The target was a bacterial regulatory protein of the LuxR family, possibly a single domain of it. Its site was a mostly helical surface, with a hydrophobic patch bordered by loops and charged side chains.

Target sequence: MLTDQQAAILPEYGNKRTTPISNAYSVLTKRSIFSKRETEILFWMAEGLTSKEIALKLYVSEHTIINHRKNMQEKSGVPNAVALVSYAIRNGFI

Starting minibinder, 91 residues: SDYYKDFFKVMYRLFRRKLPPKLFRRFKDILDLFENNDINDPKIKKKIVKKIDRFKKLIKSAQKKGDKLSPRVAKRAKRFMGFLEDDLFNN

Backbone model:
Amino acid sequence: MLTDQQAAILPEYGNKRTTPISNAYSVLTKRSIFSKRETEILFWMAEGLTSKEIALKLYVSEHTIINHRKNMQEKSGVPNAVALVSYAIRNGFI
Amino acid sequence: SDYYKDFFKVMYRLFRRKLPPKLFRRFKDILDLFENNDINDPKIKKKIVKKIDRFKKLIKSAQKKGDKLSPRVAKRAKRFMGFLEDDLFNN
Repeated sequence: MLTDQQAAILPEYGNKRTTPISNAYSVLTKRSIFSKRETEILFWMAEGLTSKEIALKLYVSEHTIINHRKNMQEKSGVPNAVALVSYAIRNGFI
Repeated sequence: SDYYKDFFKVMYRLFRRKLPPKLFRRFKDILDLFENNDINDPKIKKKIVKKIDRFKKLIKSAQKKGDKLSPRVAKRAKRFMGFLEDDLFNN
């Protein structure tokens, strides 16, 4: 219907001159805010792997995994890795 | 906090029928502490670490006795405890 039109999704229909189509489709389709690499890391975190173990599995440094984890926590607004995995599950990202 | 609820539900489903009842109760006790307390509080961190260490020792003991505990389940349970410890200290 019209809800998926240029201004349909947000705060009031027709309130904005620009269309937030890409953002709207993310909300409607449950598009992940996480990249493919980040989703892969989330999967292993949900399996209980530490950053060191994930780094070994993905052939990168532990620092690389820690940085990805911190970036994902910032994107999600969550305080730690357990909360990050819970957030990802709640929102269907894994 | 509500932050942990969905992850811990998955953990309960994975382990409830696969850990011996005594081990599952200790597993649950650790997760309850994590969920219901301020994990940035040093006293809470110490309490969780102690319970994790005891849980790991009980898993090792159960494996030596040949209790109903598959090696795969034991490995996964210990891995999640390591994940929780990592999270307590690497935020």

Binder helices 1 and 4 made most of the contacts, on a patch around target V82. All structures and binding outcomes here were computational estimates, and none was measured. Each step made one mutation in the baseline, the best design so far.

## Step 1: F83L

Binder F83, in helix 4, lay against target M45, G48, A81 and V82. With leucine there, predicted affinity was far lower, and the mutation was rejected. No reliable pose emerged, but leucine was probably too small to cover the same surface.

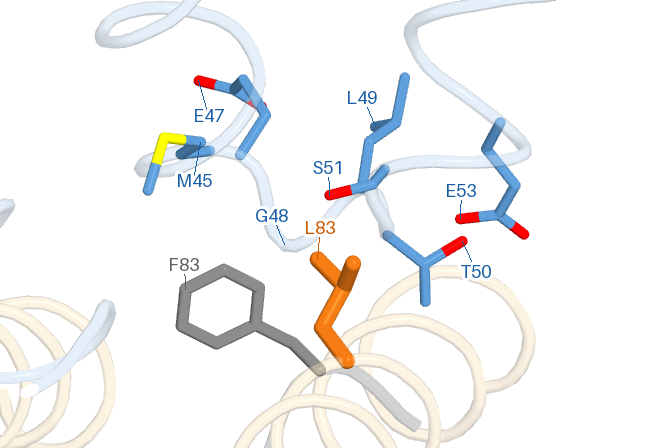
F83L overlaid on the earlier pose near target M45 and G48, with the old side chain gray, the new one orange and target residues blue. Here and below, any dashes link polar atoms that lie close in one sampled model; only those that persist from model to model count as bonds in the text.

## Step 2: E85K

Binder E85, in helix 4, had no lasting contact with the target. Reversing its charge was predicted to be damaging, so glutamate stayed. The variant could not be placed with confidence, and the contacts did not explain the loss.

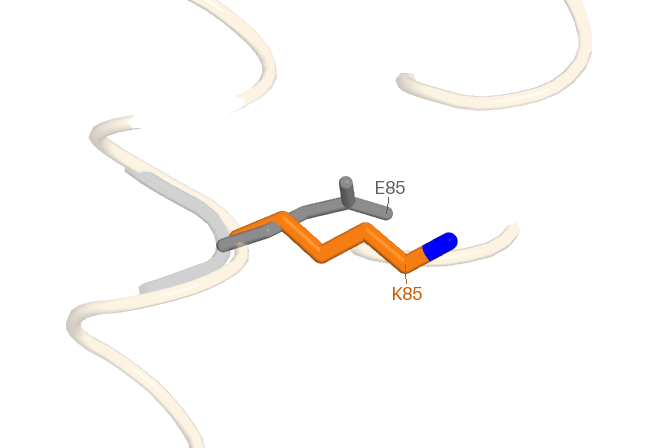
E85K overlaid on the earlier pose, with no target residue close enough to draw.

## Step 3: F80N

Asparagine replaced binder F80, whose ring extended from helix 4 onto target A46, E47 and G48. Computed binding went down sharply, and F80 was retained. The pose became uncertain, plausibly because a small polar amide could not replace the ring's nonpolar packing.

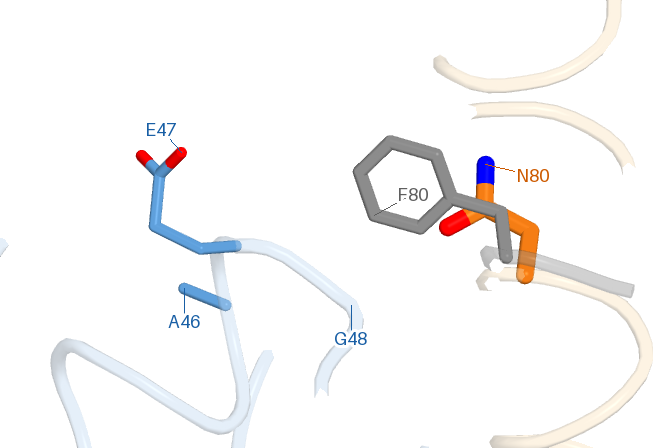
F80N beside target A46, E47 and G48.

## Step 4: F34L

Binder F34 reached from helix 2 to target V82. The leucine variant was predicted to bind much worse and was discarded. It gave no dependable pose, suggesting that hydrophobicity alone was insufficient and that the ring's size or shape mattered.

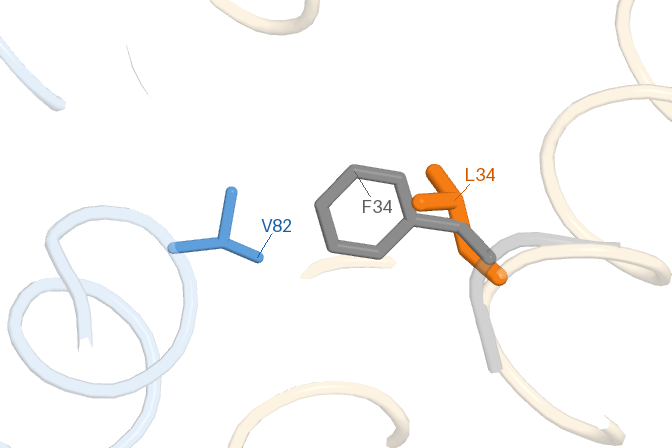
F34L overlaid on the earlier pose beside target V82.

## Step 5: D6M

Binder D6, in helix 1, touched target S86, I89 and R90, with a backbone hydrogen bond to S86 and a salt bridge to R90. Methionine was far inferior by the score and was not kept. No convincing complex was modelled; a long, greasy side chain may have suited this partly polar edge poorly.

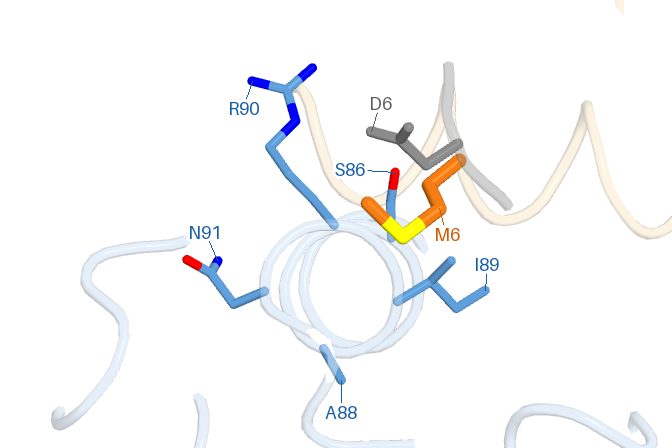
D6M overlaid on the earlier pose near target S86, I89 and R90.

## Step 6: Y3M

Binder Y3, in helix 1, rested on target P79 and A83 and made a backbone hydrogen bond to target S86. With methionine, predicted affinity was much higher, and Y3M entered the baseline.

M3 kept the same contacts. Elsewhere, binder Y4 gained a backbone hydrogen bond to target S86, binder V10 met target I89, and binder L84 met target V82, while binder D6 lost its salt bridge. Removing the bulky, rigid ring may have let the binder settle more closely.

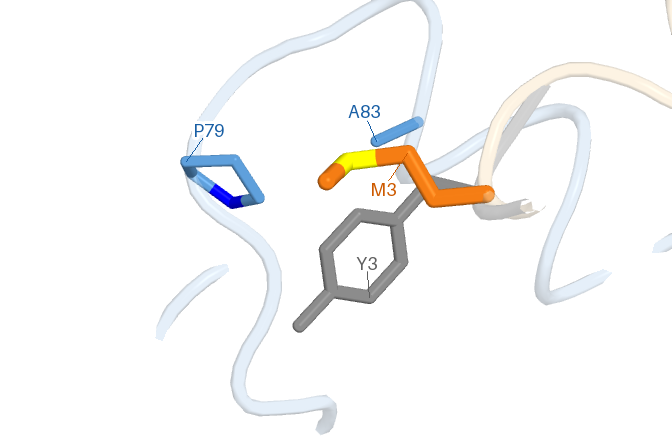
Y3M near target P79 and A83, with the old binder overlaid on the new pose.

## Step 7: K9I

Isoleucine replaced binder K9, a helix 1 residue without a steady target partner. Computed binding was essentially unchanged, and lysine stayed. Isoleucine found no partner either. The salt bridge from binder D6 to target R90 returned without evident benefit.

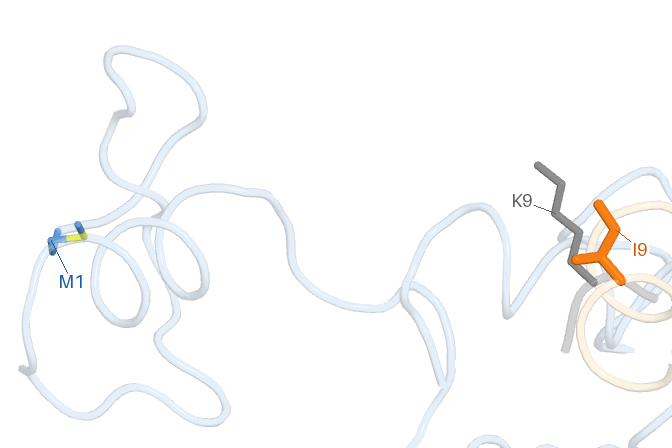
K9I with target M1.

## Step 8: M3R

Binder M3, which lay on target P79 and A83, was changed to arginine. The mutation was predicted to be tolerated, without a gain, so M3 remained. Arginine preserved that packing and the backbone bond to target S86, and binder D6 again paired with target R90. Arginine's aliphatic stem probably stood in for methionine.

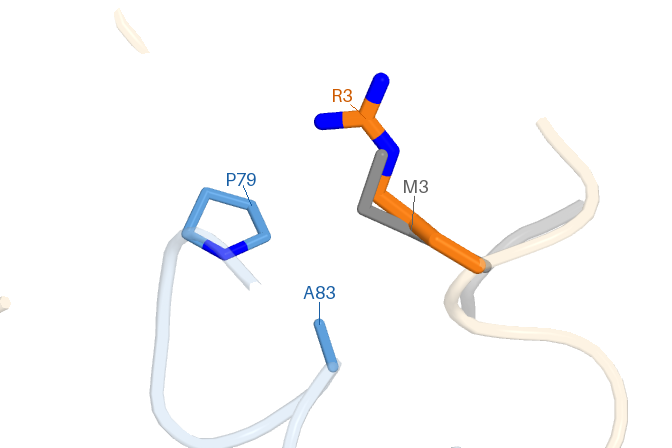
M3R beside target P79 and A83.

## Step 9: F7S

Binder F7, in helix 1, nestled among target A46, V82, V85, S86 and I89. Serine was predicted to be severely damaging and was rejected. The binder had no trustworthy placement, likely because so small a side chain left the hydrophobic patch unfilled.

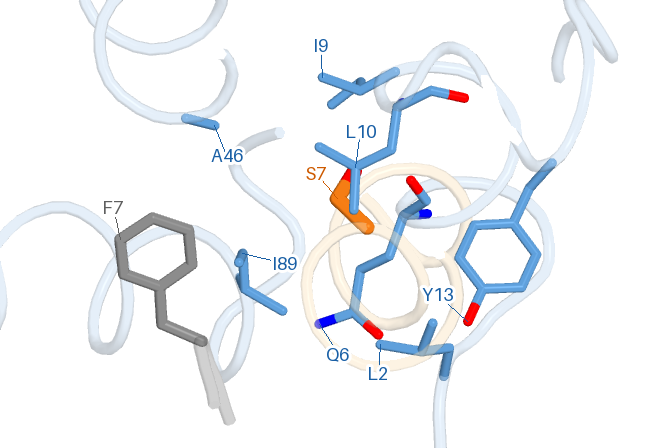
F7S overlaid on the earlier pose, with target residues including Y13, A46 and I89.

## Step 10: L14R

Binder L14, farther along helix 1, made no persistent target contact. The arginine variant was predicted to bind better, and L14R joined Y3M in the baseline. R14 formed a salt bridge with target E47, although binder L84 eased away from target V82. The long, positive side chain apparently reached an acidic partner that leucine could not use.

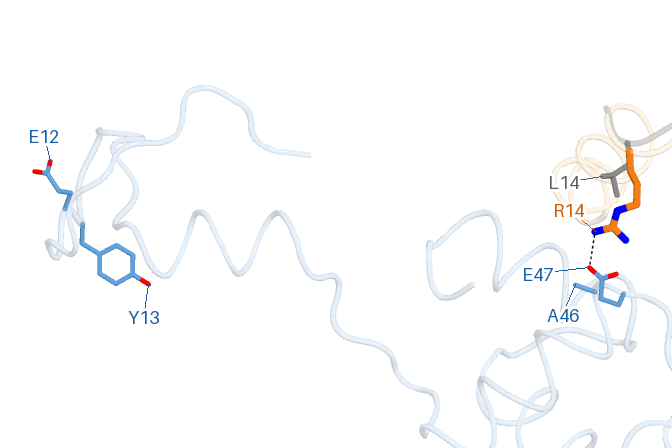
L14R near target E12, Y13, A46 and E47.

## Step 11: D6P

Binder D6 now touched target I89 and R90 and retained its backbone bond to target S86. Proline left predicted affinity about level and was not adopted. It lay against the same residues without the hydrogen bond, while binder D87 lost its packing with target V82. Proline is often accommodated near the start of a helix, which may explain the tolerance.

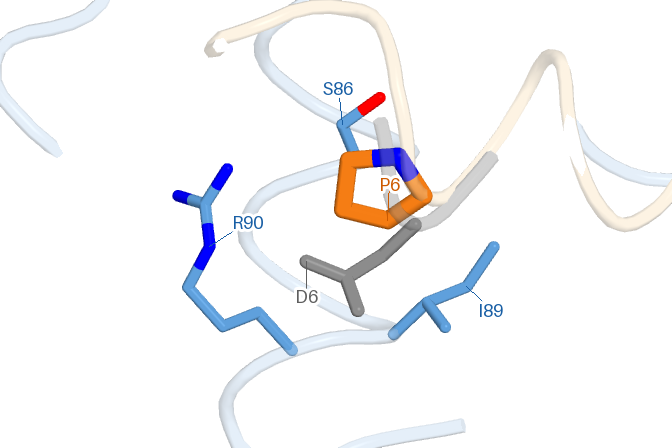
D6P beside target S86, I89 and R90.

## Step 12: D6T

The same binder aspartate, next to target S86, I89 and R90, was changed to threonine. Computed binding held roughly steady, and D6 stayed. Threonine touched target S86 and I89, while binder F7 lost contact with I89. A compact side chain seemed adequate here even without a charge.

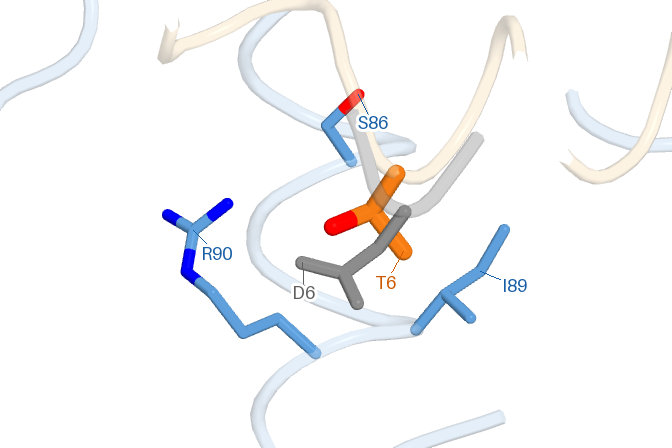
D6T beside target S86, I89 and R90.

## Step 13: L84H

Binder L84, in helix 4, only grazed target V82. With histidine, computed binding went down steeply, so leucine was kept. No reliable pose was found. So faint a contact hardly explained the loss, though a polar ring might have disrupted the binder's own packing.

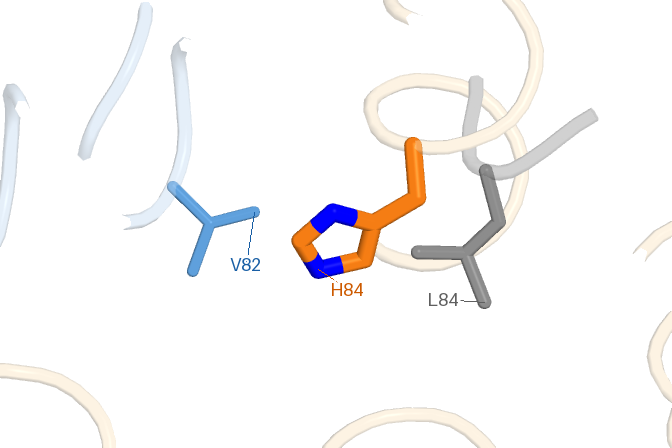
L84H beside target V82.

## Step 14: V10T

Binder V10, in helix 1, leaned on target I89. Threonine, similar in shape but more polar, was about equal by the score and was not carried forward. It merely brushed I89, suggesting that this contact contributed little.

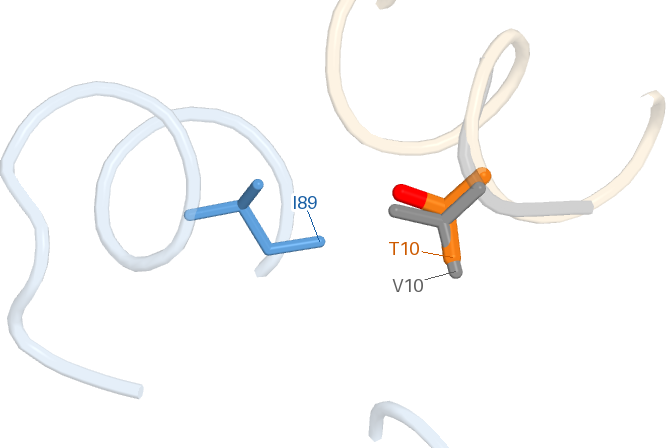
V10T beside target I89.

## Step 15: D87H

Binder D87, in helix 4, fitted against target N80, A81 and V82 and hydrogen bonded to the backbone of A81 and V82. Predicted affinity was far lower with histidine, and the baseline stood.

H87 still touched target N80 and V82, but the hydrogen bonds disappeared, as did the contact between binder N91 and target N80. Backbone NH groups at the start of a helix are good partners for a carboxylate, and histidine probably could not reproduce that fit.

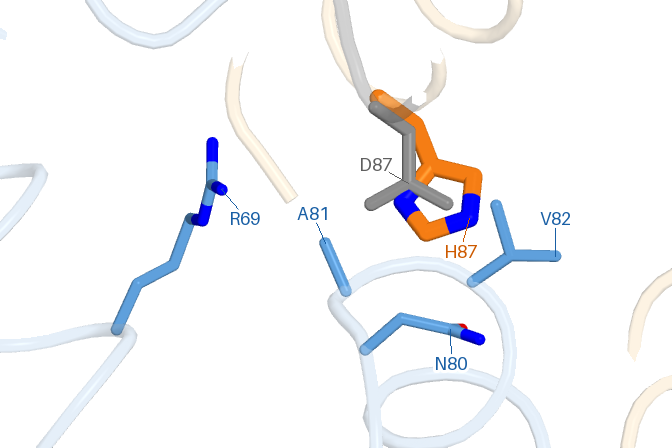
D87H near target R69, N80, A81 and V82.

## Step 16: D6L

Leucine replaced binder D6 alongside target S86, I89 and R90. The variant was predicted to bind worse and was dropped. Leucine touched those residues but lacked the backbone bond; binder F7 also lost its packing with target I89, and binder D87 with target V82. As with methionine, a larger hydrophobic side chain may have unsettled the surrounding interface.

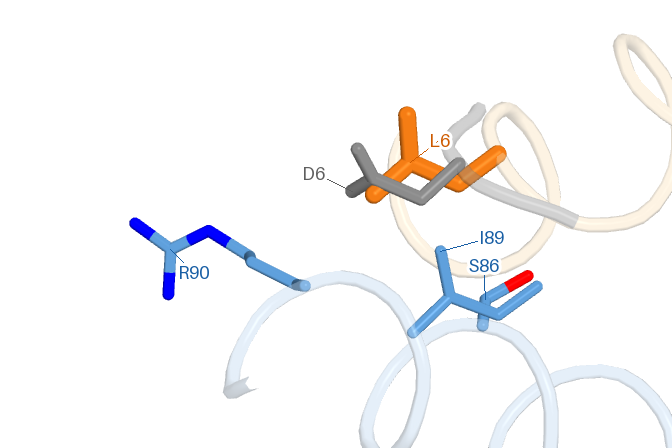
D6L beside target S86, I89 and R90.

## Step 17: D86E

Binder D86, in helix 4, formed a salt bridge with target R69. On lengthening it to glutamate, computed binding went up, and D86E was added to the baseline.

E86 kept the bridge, lay against target T50 and S51, and hydrogen bonded to both the backbone and side chain of S51. The extra methylene likely supplied the reach for these bonds, outweighing a close approach to the like charge of target E62.

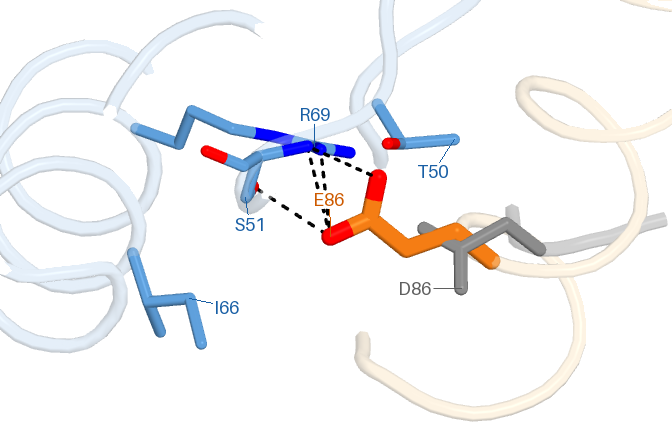
D86E near target T50, S51, I66 and R69.

## Step 18: M3I

Binder M3, still on target P79 and A83, was exchanged for isoleucine. Predicted affinity was similar, and methionine stayed. The packing and the backbone bond to target S86 persisted, while binder K5 approached the like charge of target R90. The position appeared to accept a branched side chain.

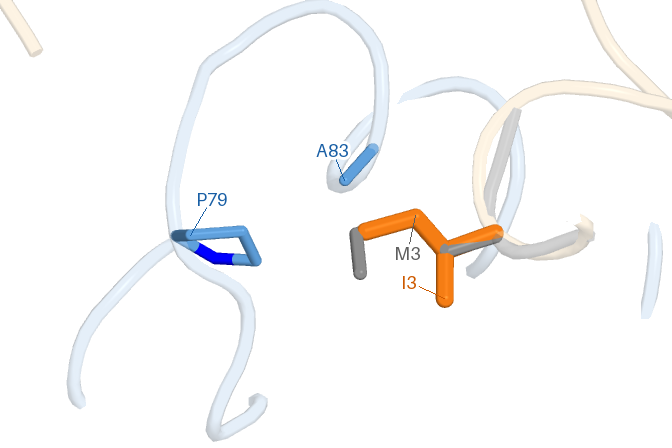
M3I beside target P79 and A83.

## Step 19: M3Q

Glutamine took the place of binder M3 against target P79 and A83. It was predicted to bind about equally well, leaving the baseline unchanged. Q3 made the same contacts, although binder D6 lost its backbone bond to target S86. Such varied substitutes suggested that the gain in step 6 came mainly from removing tyrosine.

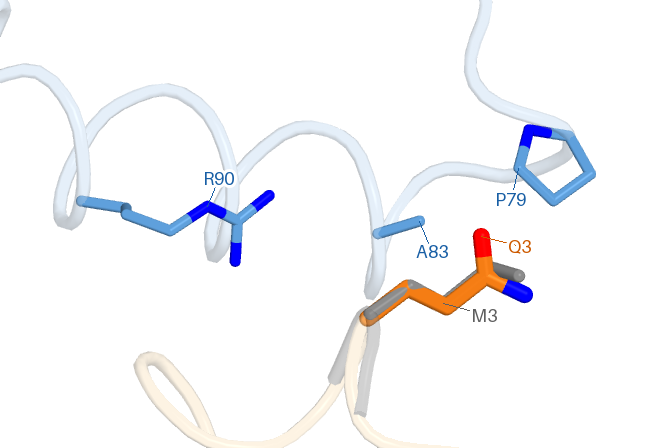
M3Q near target P79, A83 and R90.

## The resulting design

The best design carried Y3M, L14R and D86E. It was far superior to the start by the score, and its interface was modelled with confidence.

Final sequence: SDMYKDFFKVMYRRFRRKLPPKLFRRFKDILDLFENNDINDPKIKKKIVKKIDRFKKLIKSAQKKGDKLSPRVAKRAKRFMGFLEEDLFNN

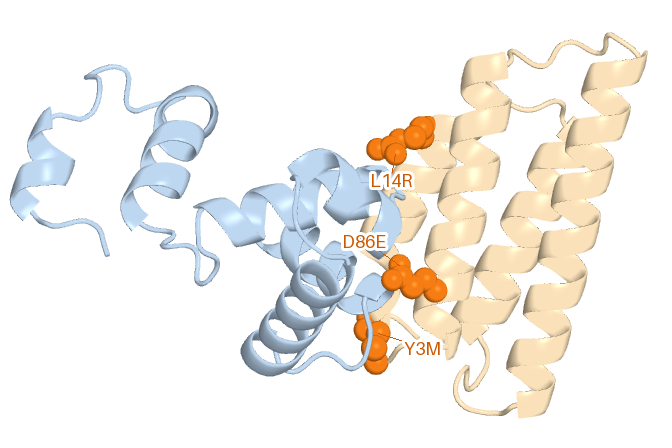
The final complex, with the target pale blue, the binder pale orange and the mutated side chains as orange spheres.

The predictions favored an aromatic core, with binder F7, F34 and F83 gathered around target V82. Binder F80 and L84 also resisted polar replacement, although neither was a steady contact in the final complex. Around this core, they favored polar groups of suitable reach: binder D87 for the backbone of target A81 and V82, binder E86 for target S51 and R69, and binder R14 for target E47.

Binder position 3 accepted methionine, arginine, isoleucine or glutamine, while position 6 suited compact aspartate, proline or threonine. The predictions argued against tyrosine at binder position 3, larger hydrophobic residues at 6, lysine at 85 and histidine at 87, and against shrinking any of the core phenylalanines.